# Reading an antibody interface on a GTA-gp10-like tail tube protein

The starting design is an antibody Fv lying across a mostly helical surface of the tail tube GTA-gp10-like protein from Rhizobium sp. BK313.

Target: MTKKIDELTDRVRDIDARCSVQELLIAQLLARVGIVTGDPHLFVNGVMQLVGNDLKDAAALVTNKEDAQRAAYALESFASFATMMQQALEVVPKN

Starting design: VH: QVKLQQSGAEFVKAGASVKLSCKTSGYSFSFQIFHWVKQSPGQGLEWIGEIYASLGVANYNQKFKGKATLTVDKSSSTAYMHLNSLTSEDSAVYYCTSGFWFPDSWGQGTTVTVSS VL: DIELTQSPLSLPVSLGDQASISCTSSQSLLENFLFVFLHWYLQKPGQSPKLLIYTVSNRASGVPDRFSGSGSGTDFTLKISRVEAADLGIYFCSQESLVSTTFGGGTKLEIK

Co-folded model of the target and the binder:
């Protein structure tokens, strides 16, 4: 039991680190592409709206309990990321 | 707006080490990339390196590898730079700067004076 | 490694003059990385540098429209259409990539 808990803890830490790397990479790509487009507010908000709508539509089609819970986690994670991107946009002048 | 508050001036002897701090206030510490920059008296700006706050992973200018070590403490929202084996060539003003979109915030600078 | 060369090193002006500062990179900023960006800073005496222009031509928050940036590839320019006393100091260009940052040597804008 203790060995399985330690192994699971290590796997959770590994997954958390991988997710943090991917989140940083995605955030940096959004920022740099947004700057290149000449309107970071329009670009980032557009991407957030498109992905958010797709996630909501996919969640509405889910019919079983386990998939519903996974969809809820995905929506919560997306909302958290979108909030951080909105806060980061505050330093960028609007056109 | 992110604000950066750096630690106070350092007056040290050659061969010593110092640890400079850069405390941030504001949002999104984990999205920040902290840079450290050296400005010698009457000289331009030299990039020392960067550290990704979310990962604690640093990338260095080759000139400063072995001289500087960058770390972060997420719980205190503070970035650190450790300089070892100080010589008179290390006497300078050291800036931290940060940003996510672009490097939009600079600390006030920390003067390090190394005596022979 | 990208080197940035600024010209001139010193630029004496009268208030109200137009000023132009050049920054030249040793390599094209477009060809080495997808997202290599050029920024401009002003450092007033006794102060830390302050961002003026990000990504060649975008004014930072609170920067007056008399400041403009332009250029591409290897050649970049900062222009000030009507110099004011508050504009005096040392101007730096910098390049930023995912792996490094480099600064130009600086241009001192000062009164004749």
């Amino acid at each position: 039991m203790t060995k399985k808990i330690d192994e699971l803890t290590d796997r959770v830490r590994d997954i958390d680190a991988r997710c943090s790397v991917q989140e940083l990479l995605i955030a940096q790509l959004l920022a740099r592409v947004g700057i290149v487009t000449g309107d970071p507010h329009l670009f980032v908000n557009g991407v957030m709206q498109l992905v958010g709508n797709d996630l909501k539509d996919a969640a509405a089609l889910v019919t079983n309990k386990e998939d519903a819970q996974r969809a809820a986690y995905a929506l919560e994670s997306f909302a958290s990321f979108a909030t951080m991107m909105q806060q980061a946009l505050e330093v960028v002048p609007k056109n | 707006q992110v604000k950066l508050q750096q630690s106070g001036a350092e007056f040290v002897k050659a061969g010593a080490s110092v640890k400079l701090s850069c405390k941030t206030s504001g949002y999104s510490f984990s999205f920040q990339i902290f840079h450290w920059v050296k400005q010698s008296p009457g000289q331009g700006l030299e990039w020392i390196g960067e550290i990704y706050a979310s990962l604690g992973v640093a990338n260095y200018n080759q000139k400063f590898k072995g001289k500087a070590t960058l770390t972060v403490d997420k719980s205190s929202s503070t970035a650190y730079m450790h300089l070892n084996s100080l010589t008179s060539e290390d006497s300078a003003v050291y800036y931290c700067t940060s940003g996510f979109w672009f490097p939009d915030s600079w600390g006030q600078g920390t003067t390090v004076t190394v005596s022979s | 490694d990208i080197e940035l060369t600024q010209s001139p090193l010193s630029l004496p002006v009268s208030l109200g003059d137009q000023a132009s500062i050049s920054c030249t990179s040793s390599q094209s900023l477009l060809e080495n990385f997808l997202f290599v960006f050029l920024h401009w800073y002003l450092q007033k005496p006794g102060q830390s540098p302050k961002l003026l222009i990000y990504t060649v031509s975008n004014r930072a928050s609170g920067v007056p429209d008399r400041f403009s940036g332009s250029g591409s590839g290897t050649d970049f320019t900062l222009k000030i259409s009507r110099v004011e006393a508050a504009d005096l100091g040392i101007y730096f260009c910098s390049q930023e990539s995912l792996v490094s940052t480099t600064f130009g040597g600086g241009t001192k804008l000062e009164i004749k």

Numbering runs sequentially along each chain. Binder residues carry a VH or VL label; unlabelled residues are the target's. Every structure and binding effect here is computed, not measured.

VH Phe31, Phe100 and Trp101 cover a largely nonpolar patch around Ala27, Ala31, Met85 and Ala88. VH Tyr52 and Leu55 meet Leu24, while the VL loops gather around Arg32, Ile35 and Val36. Each mutant is built on, and compared with, the best design so far: the incumbent.

## Mutant 1

Q: Would you expect VH phenylalanine 100 to tryptophan, with VL phenylalanine 37 to valine, to destabilise the complex?

A: Yes, it is likely destabilised. The original rings pack against Ala27, Ala31, Met85 and Ala88 (VH) and Arg32, Ile35 and Val36 (VL). The mutant has no reliable pose, so crowding by tryptophan or a gap beside valine is only a guess.

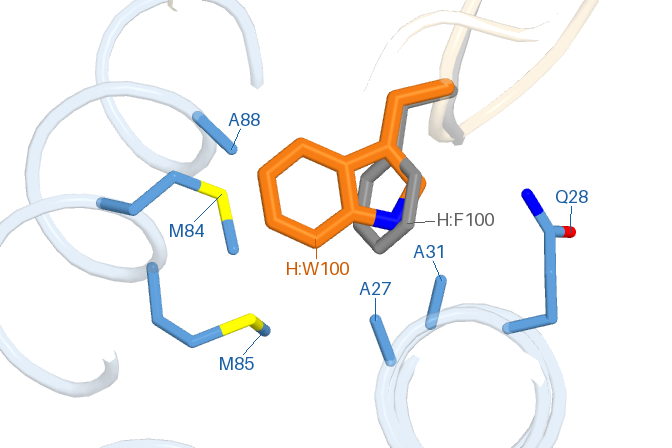
VH phenylalanine 100 to tryptophan near Ala27, Ala31 and Met85, with the old side chain gray, the new one orange and target residues blue. Only one of the repeated predictions is pictured each time, with dashes for its possible hydrogen bonds; a bond that most other predictions lack is treated as absent in the text.

## Mutant 2

Q: With VH phenylalanine 31 to methionine, VH leucine 55 to isoleucine and VL serine 97 to phenylalanine, would binding suffer?

A: Yes, it is predicted to. VH Phe31 spans Glu23, Ala27, Phe81, Met84 and Met85; VH Leu55 covers Ser20, Val21 and Leu24; VL Ser97 grazes Arg32. The replacements are all hydrophobic but differently shaped, and no clear placement emerges.

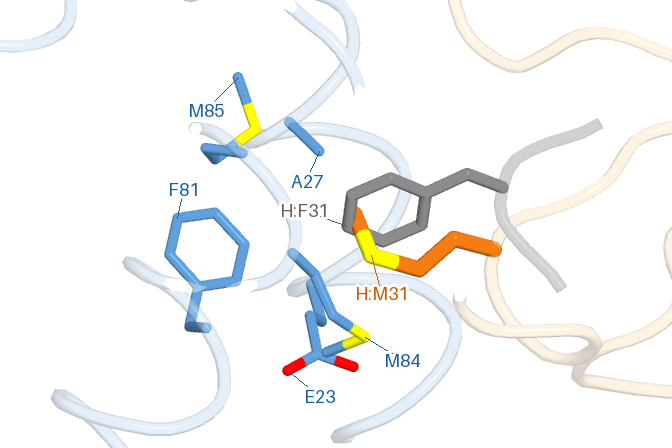
VH phenylalanine 31 to methionine beside Glu23, Phe81 and Met84.

## Mutant 3

Q: Keep, cut or indifferent: VH phenylalanine 31 to tyrosine and VH phenylalanine 100 to lysine?

A: Cut; predicted binding worsens. Both rings lie on the patch around Ala27 and Met85, where burying a hydroxyl or a charge could be costly. The mutant's own contacts are uncertain.

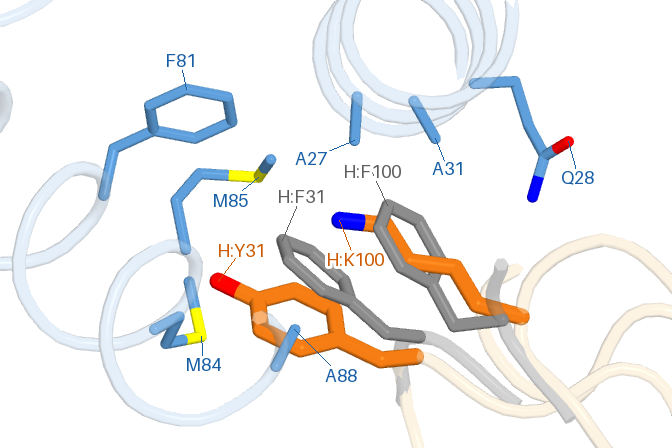
VH phenylalanine 31 to tyrosine and 100 to lysine, overlaid on the incumbent's pose near Ala27, Met84 and Met85.

## Mutant 4

Q: Is VH leucine 55 to glycine, with VL phenylalanine 35 to glutamate, harmful or helpful?

A: Harmful, by prediction. Glycine removes the side chain covering Val21 and Leu24. Glutamate could pair with Arg32, but replaces a ring that also packs on Val33 and Val36. No dependable pose shows such a pairing.

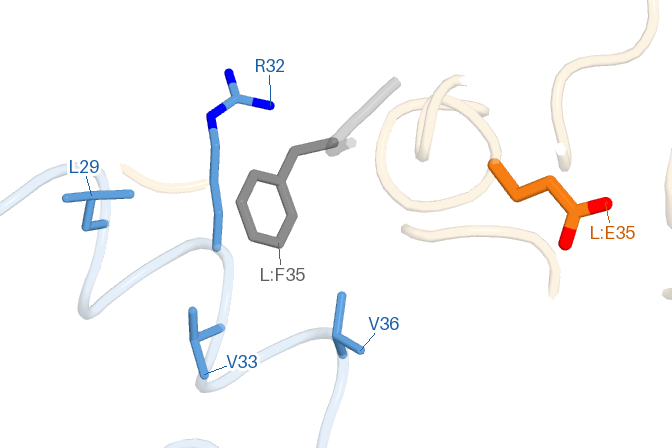
VL phenylalanine 35 to glutamate, overlaid on the incumbent's pose near Arg32, Val33 and Val36.

## Mutant 5

Q: Which way do VL phenylalanine 35 to tyrosine, tyrosine 54 to serine and arginine 59 to glutamine push binding?

A: Downward, in the model. The first adds a hydroxyl to the ring near Val33 and Val36. The others remove a ring resting on Pro93 and a charge barely reaching it. Where the mutant sits is unresolved.

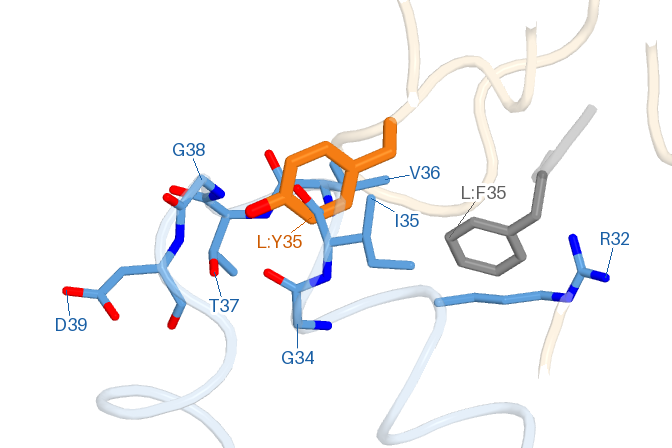
VL phenylalanine 35 to tyrosine, overlaid on the incumbent's pose near Arg32, Ile35 and Val36.

## Mutant 6

Q: Would you expect VH leucine 55 to phenylalanine, with VL phenylalanine 35 to tryptophan, to destabilise the complex?

A: Yes, lower stability is predicted. Both edits enlarge side chains already packed against the target, at Leu24 and Val36 respectively. Room may be short, though no trustworthy pose confirms it.

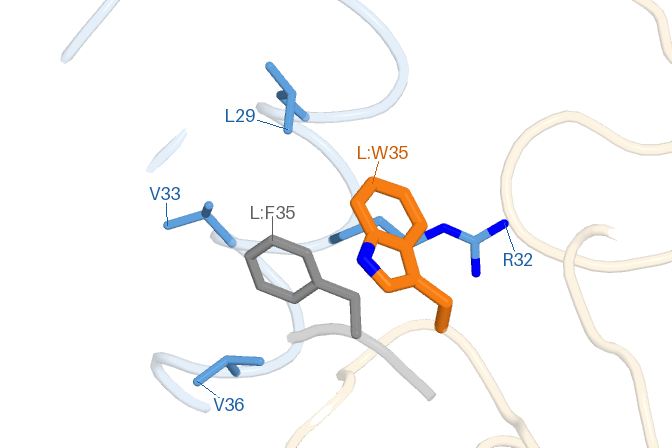
VL phenylalanine 35 to tryptophan beside Arg32, Val33 and Val36.

## Mutant 7

Q: With VH phenylalanine 100 to glycine and VL leucine 98 to tryptophan, would binding suffer?

A: Yes, computed binding falls. Glycine offers no side chain to cover Ala27, Ala31, Met85 and Ala88, and tryptophan adds bulk where leucine meets Arg32. Either could explain why no convincing pose appears.

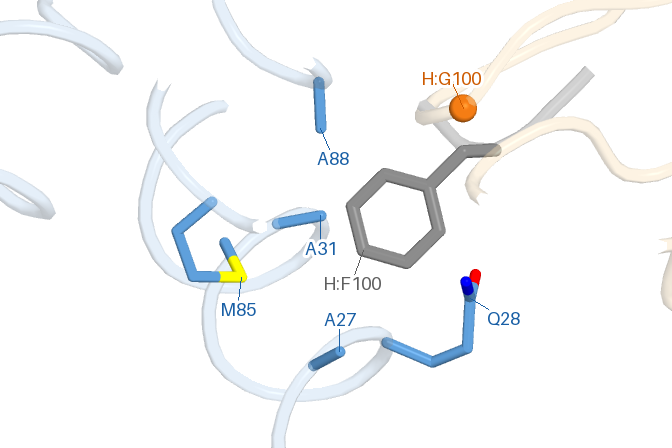
VH phenylalanine 100 to glycine near Ala27, Ala31 and Ala88.

## Mutant 8

Q: Keep, cut or indifferent: VL phenylalanine 35 to tyrosine and VL tyrosine 54 to serine?

A: Cut; binding is expected to worsen, and the pose is again uncertain. This is mutant 5 with VL Arg59 retained, so altering the rings at Val36 and Pro93 is enough for a loss. Their separate shares remain unknown.

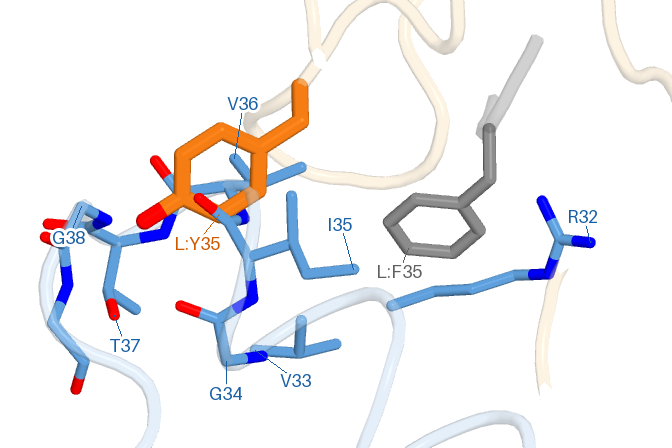
VL phenylalanine 35 to tyrosine, overlaid on the incumbent's pose near Arg32, Val33 and Val36.

## Mutant 9

Q: Are VH tyrosine 27 to aspartate, VH phenylalanine 102 to leucine and VL tyrosine 54 to aspartate harmful or helpful?

A: Harmful, the prediction says. The three rings cover Gln87, Ala88 and the Val91–Pro93 loop. Two new acids may suit this mostly nonpolar stretch near Glu90 poorly, but their placement is unknown.

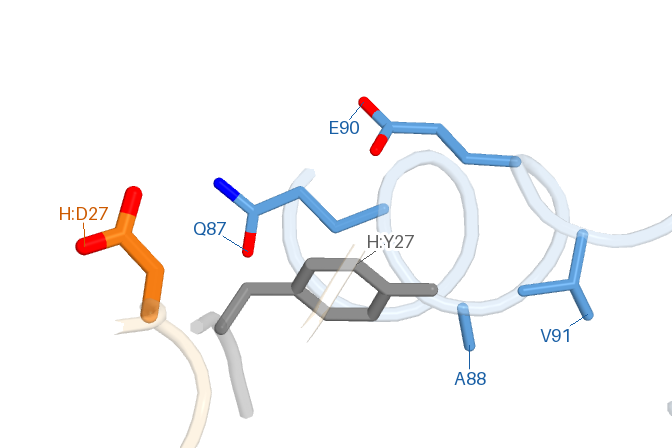
VH tyrosine 27 to aspartate beside Gln87, Glu90 and Val91.

## Mutant 10

Q: Which way do VH phenylalanine 31 to leucine and VH tryptophan 101 to isoleucine push binding?

A: Upward, by prediction, making this the incumbent. VH Leu31 keeps only Met84. VH Ile101 touches Ala31 and Arg32, giving up tryptophan's broad packing and its hydrogen bond to the Ala88 backbone. Meanwhile VL Phe33 and Leu34 take over Val36 and Arg32 contacts from VL Phe35. Reduced packing does not explain a gain; perhaps the smaller side chains let the Fv settle differently.

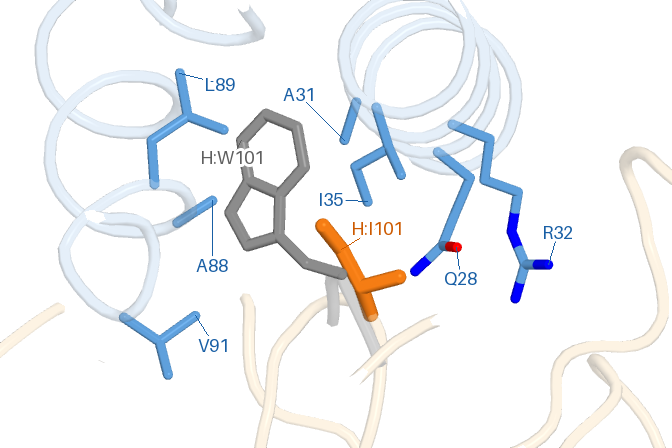
VH tryptophan 101 to isoleucine near Ala31, Arg32 and Ala88.

## Mutant 11

Q: Would you expect VH tyrosine 52 to arginine, with VH phenylalanine 102 to tyrosine, to destabilise the complex?

A: Yes, it is likely destabilised, with no credible pose. The original rings rest on Leu24 and Val91 respectively, hydrocarbon side chains that offer no partner for a charge or hydroxyl.

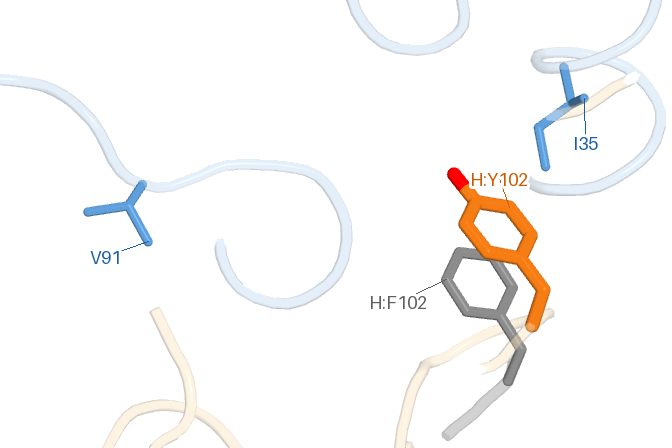
VH phenylalanine 102 to tyrosine beside Ile35 and Val91.

## Mutant 12

Q: With VH serine 30 to arginine, VL phenylalanine 33 to leucine and VL leucine 98 to arginine, would binding suffer?

A: No, predicted binding improves, and all three edits join the incumbent. Where serine had no lasting contact, VH Arg30 forms a salt bridge with Glu23 and packs on Met84. VH Tyr27 and Ser28 gain backbone hydrogen bonds to Gln87. These additions plausibly outweigh the VL losses: position 33 now only brushes Val36, and position 98 leaves Gln28.

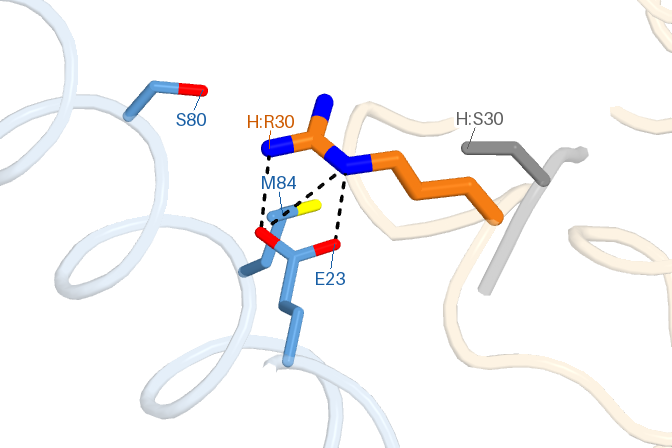
VH serine 30 to arginine beside Glu23, Ser80 and Met84.

## Mutant 13

Q: Keep, cut or indifferent: VH arginine 30 to lysine, VH serine 54 to threonine and VL serine 61 to glutamine?

A: Indifferent; predicted binding is about flat, so the incumbent stays. Lysine preserves the Glu23 salt bridge but loses Met84, and threonine packs more closely on Ser20. Glutamine gives up serine's side-chain hydrogen bonds to the Glu90–Val92 backbone, keeps the backbone bond to Val91 and reaches Pro93. The Gln87 bonds also go, so gains and losses may cancel.

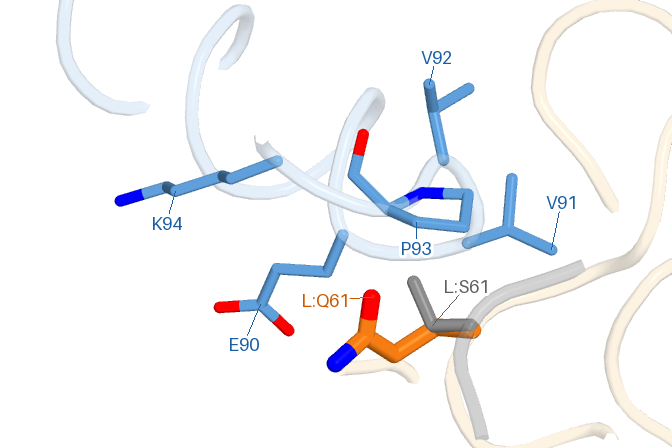
VL serine 61 to glutamine beside Glu90, Val91, Val92 and Pro93.

## Mutant 14

Q: Are VH arginine 30 to histidine and VH phenylalanine 100 to histidine harmful or helpful?

A: Very harmful, as modelled. At VH 30, the Glu23 salt bridge becomes a hydrogen bond. VH His100 holds Ala88 and touches Met84 but loses Ala27, Ala31 and Met85. Mostly neutral yet polar, histidine probably serves neither the acid nor the greasy patch well. The Gln87 bonds vanish too, though mutant 13 tolerates that.

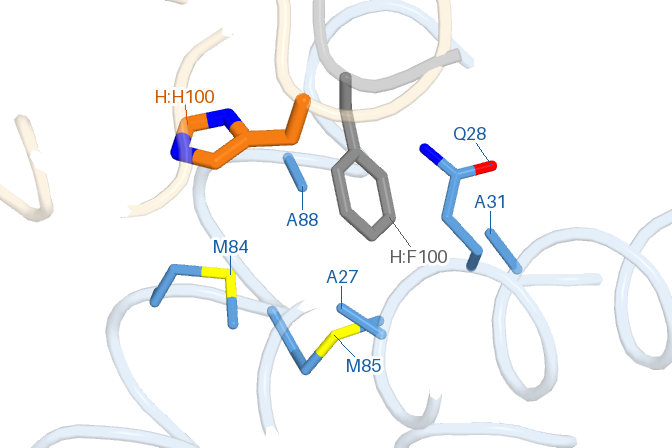
VH phenylalanine 100 to histidine near Ala27, Met84, Met85 and Ala88.

## Mutant 15

Q: Which way do VH glycine 26 to alanine, VH leucine 55 to glutamate and VL serine 61 to lysine push binding?

A: Sharply downward, by prediction. Glycine hardly reaches Gln87, but leucine packs on Val21 and serine hydrogen-bonds to the Glu90–Val92 backbone. Long charged side chains may fit those last two sites badly; without a reliable pose, the cause stays open.

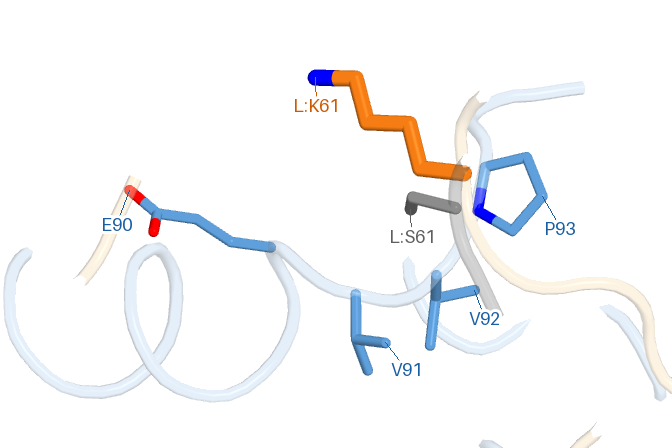
VL serine 61 to lysine beside Glu90, Val91 and Val92.

## Mutant 16

Q: Would you expect VH isoleucine 33 to threonine, VH phenylalanine 100 to isoleucine and VL phenylalanine 37 to tyrosine to destabilise the complex?

A: No, stability likely stays about the same, and the incumbent remains. VH Ile100 still covers Ala27, Ala31, Met85 and Ala88, suggesting a ring is unnecessary there. VH Thr33 loses only a faint Gln28 contact. VL Tyr37 adds a hydrogen bond to Arg32, without net benefit in this combination.

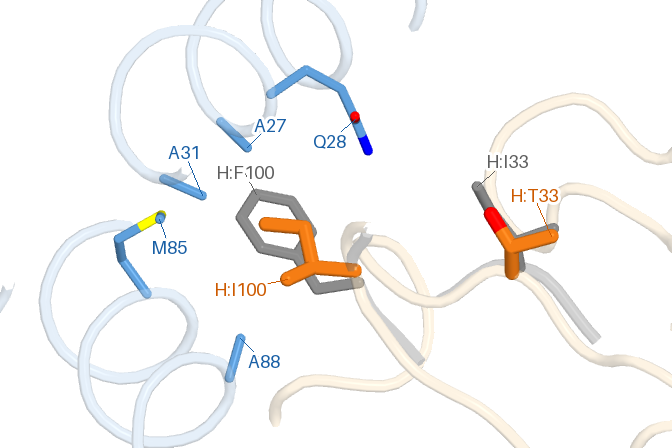
VH phenylalanine 100 to isoleucine and VH isoleucine 33 to threonine near Ala27, Gln28 and Met85.

## Mutant 17

Q: With VH leucine 31 to serine, VH isoleucine 33 to leucine and VL leucine 33 to glutamate, would binding suffer?

A: Yes, it is expected to. VH Leu31 reaches Glu23, Ala27 and Met84 in the incumbent; serine keeps only Met84. The other edits lose slight contacts with Gln28 and Val36. VH Arg30 gains a salt bridge to Asp16 but leaves Met84, and the Gln87 bonds disappear. Thinner nonpolar cover is a plausible cause.

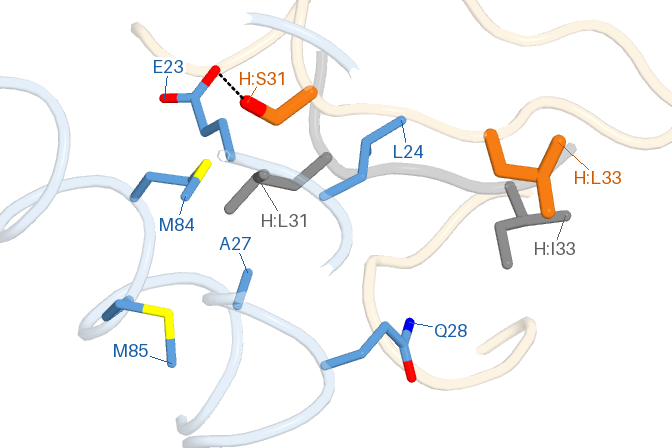
VH leucine 31 to serine and VH isoleucine 33 to leucine near Glu23, Ala27 and Met84.

## Mutant 18

Q: Keep, cut or indifferent: VH phenylalanine 100 to leucine and VL phenylalanine 35 to valine?

A: Keep; predicted binding improves greatly. VH Leu100 retains Ala27, Ala31, Met85, Ala88 and the backbone hydrogen bond to Gln28. VL position 35 moves from Arg32 to Ile35, a natural partner for valine, and VH Leu31 gains Met85. A closer fit is possible, but these modest shifts do not explain the size of the gain, and neither edit is tested alone.

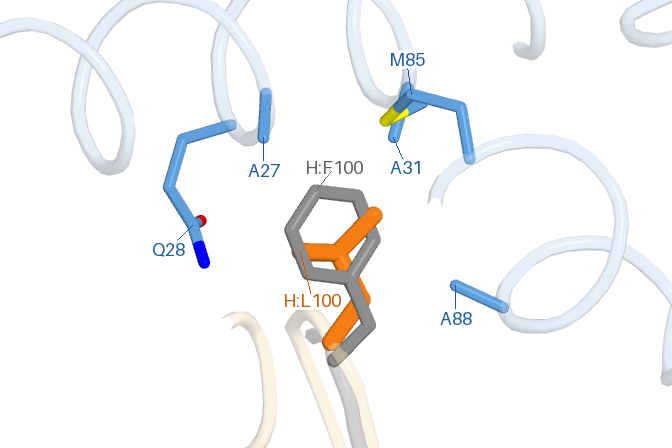
VH phenylalanine 100 to leucine near Ala27, Ala31, Met85 and Ala88.

## What this target wants

Mutant 18 is the best design overall, with a confidently modelled interface and far better predicted binding than the start. It carries VH Arg30, Leu31, Leu100 and Ile101, and VL Leu33, Val35 and Arg98.

Final design: VH: QVKLQQSGAEFVKAGASVKLSCKTSGYSFRLQIFHWVKQSPGQGLEWIGEIYASLGVANYNQKFKGKATLTVDKSSSTAYMHLNSLTSEDSAVYYCTSGLIFPDSWGQGTTVTVSS VL: DIELTQSPLSLPVSLGDQASISCTSSQSLLENLLVVFLHWYLQKPGQSPKLLIYTVSNRASGVPDRFSGSGSGTDFTLKISRVEAADLGIYFCSQESRVSTTFGGGTKLEIK

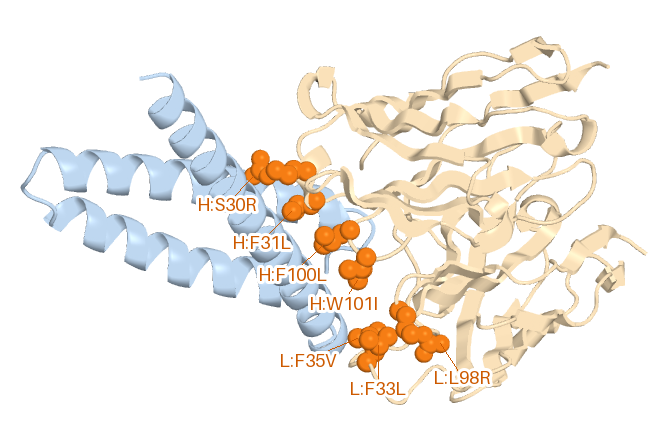
The whole final complex, with the target pale blue, the binder pale orange and side chains that differ from the start as orange spheres.

The predictions favor medium-sized aliphatic side chains at the centre: leucine at VH 31 and 100 over Ala27, Met85 and their neighbours, isoleucine at VH 101 against Gln28 and Arg32, and valine at VL 35 on Ile35. VH Tyr52 and Leu55 remain on Leu24, and VL Phe37 on Arg32.

At the edges, they favor a long positive side chain at VH 30 for Glu23. The best design also hydrogen-bonds to Gln87 through VH Tyr27 and Ser28, and to the Glu90–Val92 backbone through VL Ser61, although mutant 13 suggests some of these bonds can be traded away.

The predictions discourage polar or charged side chains at VH 31 and 100, replacing VH Leu55, and enlarging the rings at VH 100 or VL 35. Because edits always come in groups, these preferences are inferences from combinations.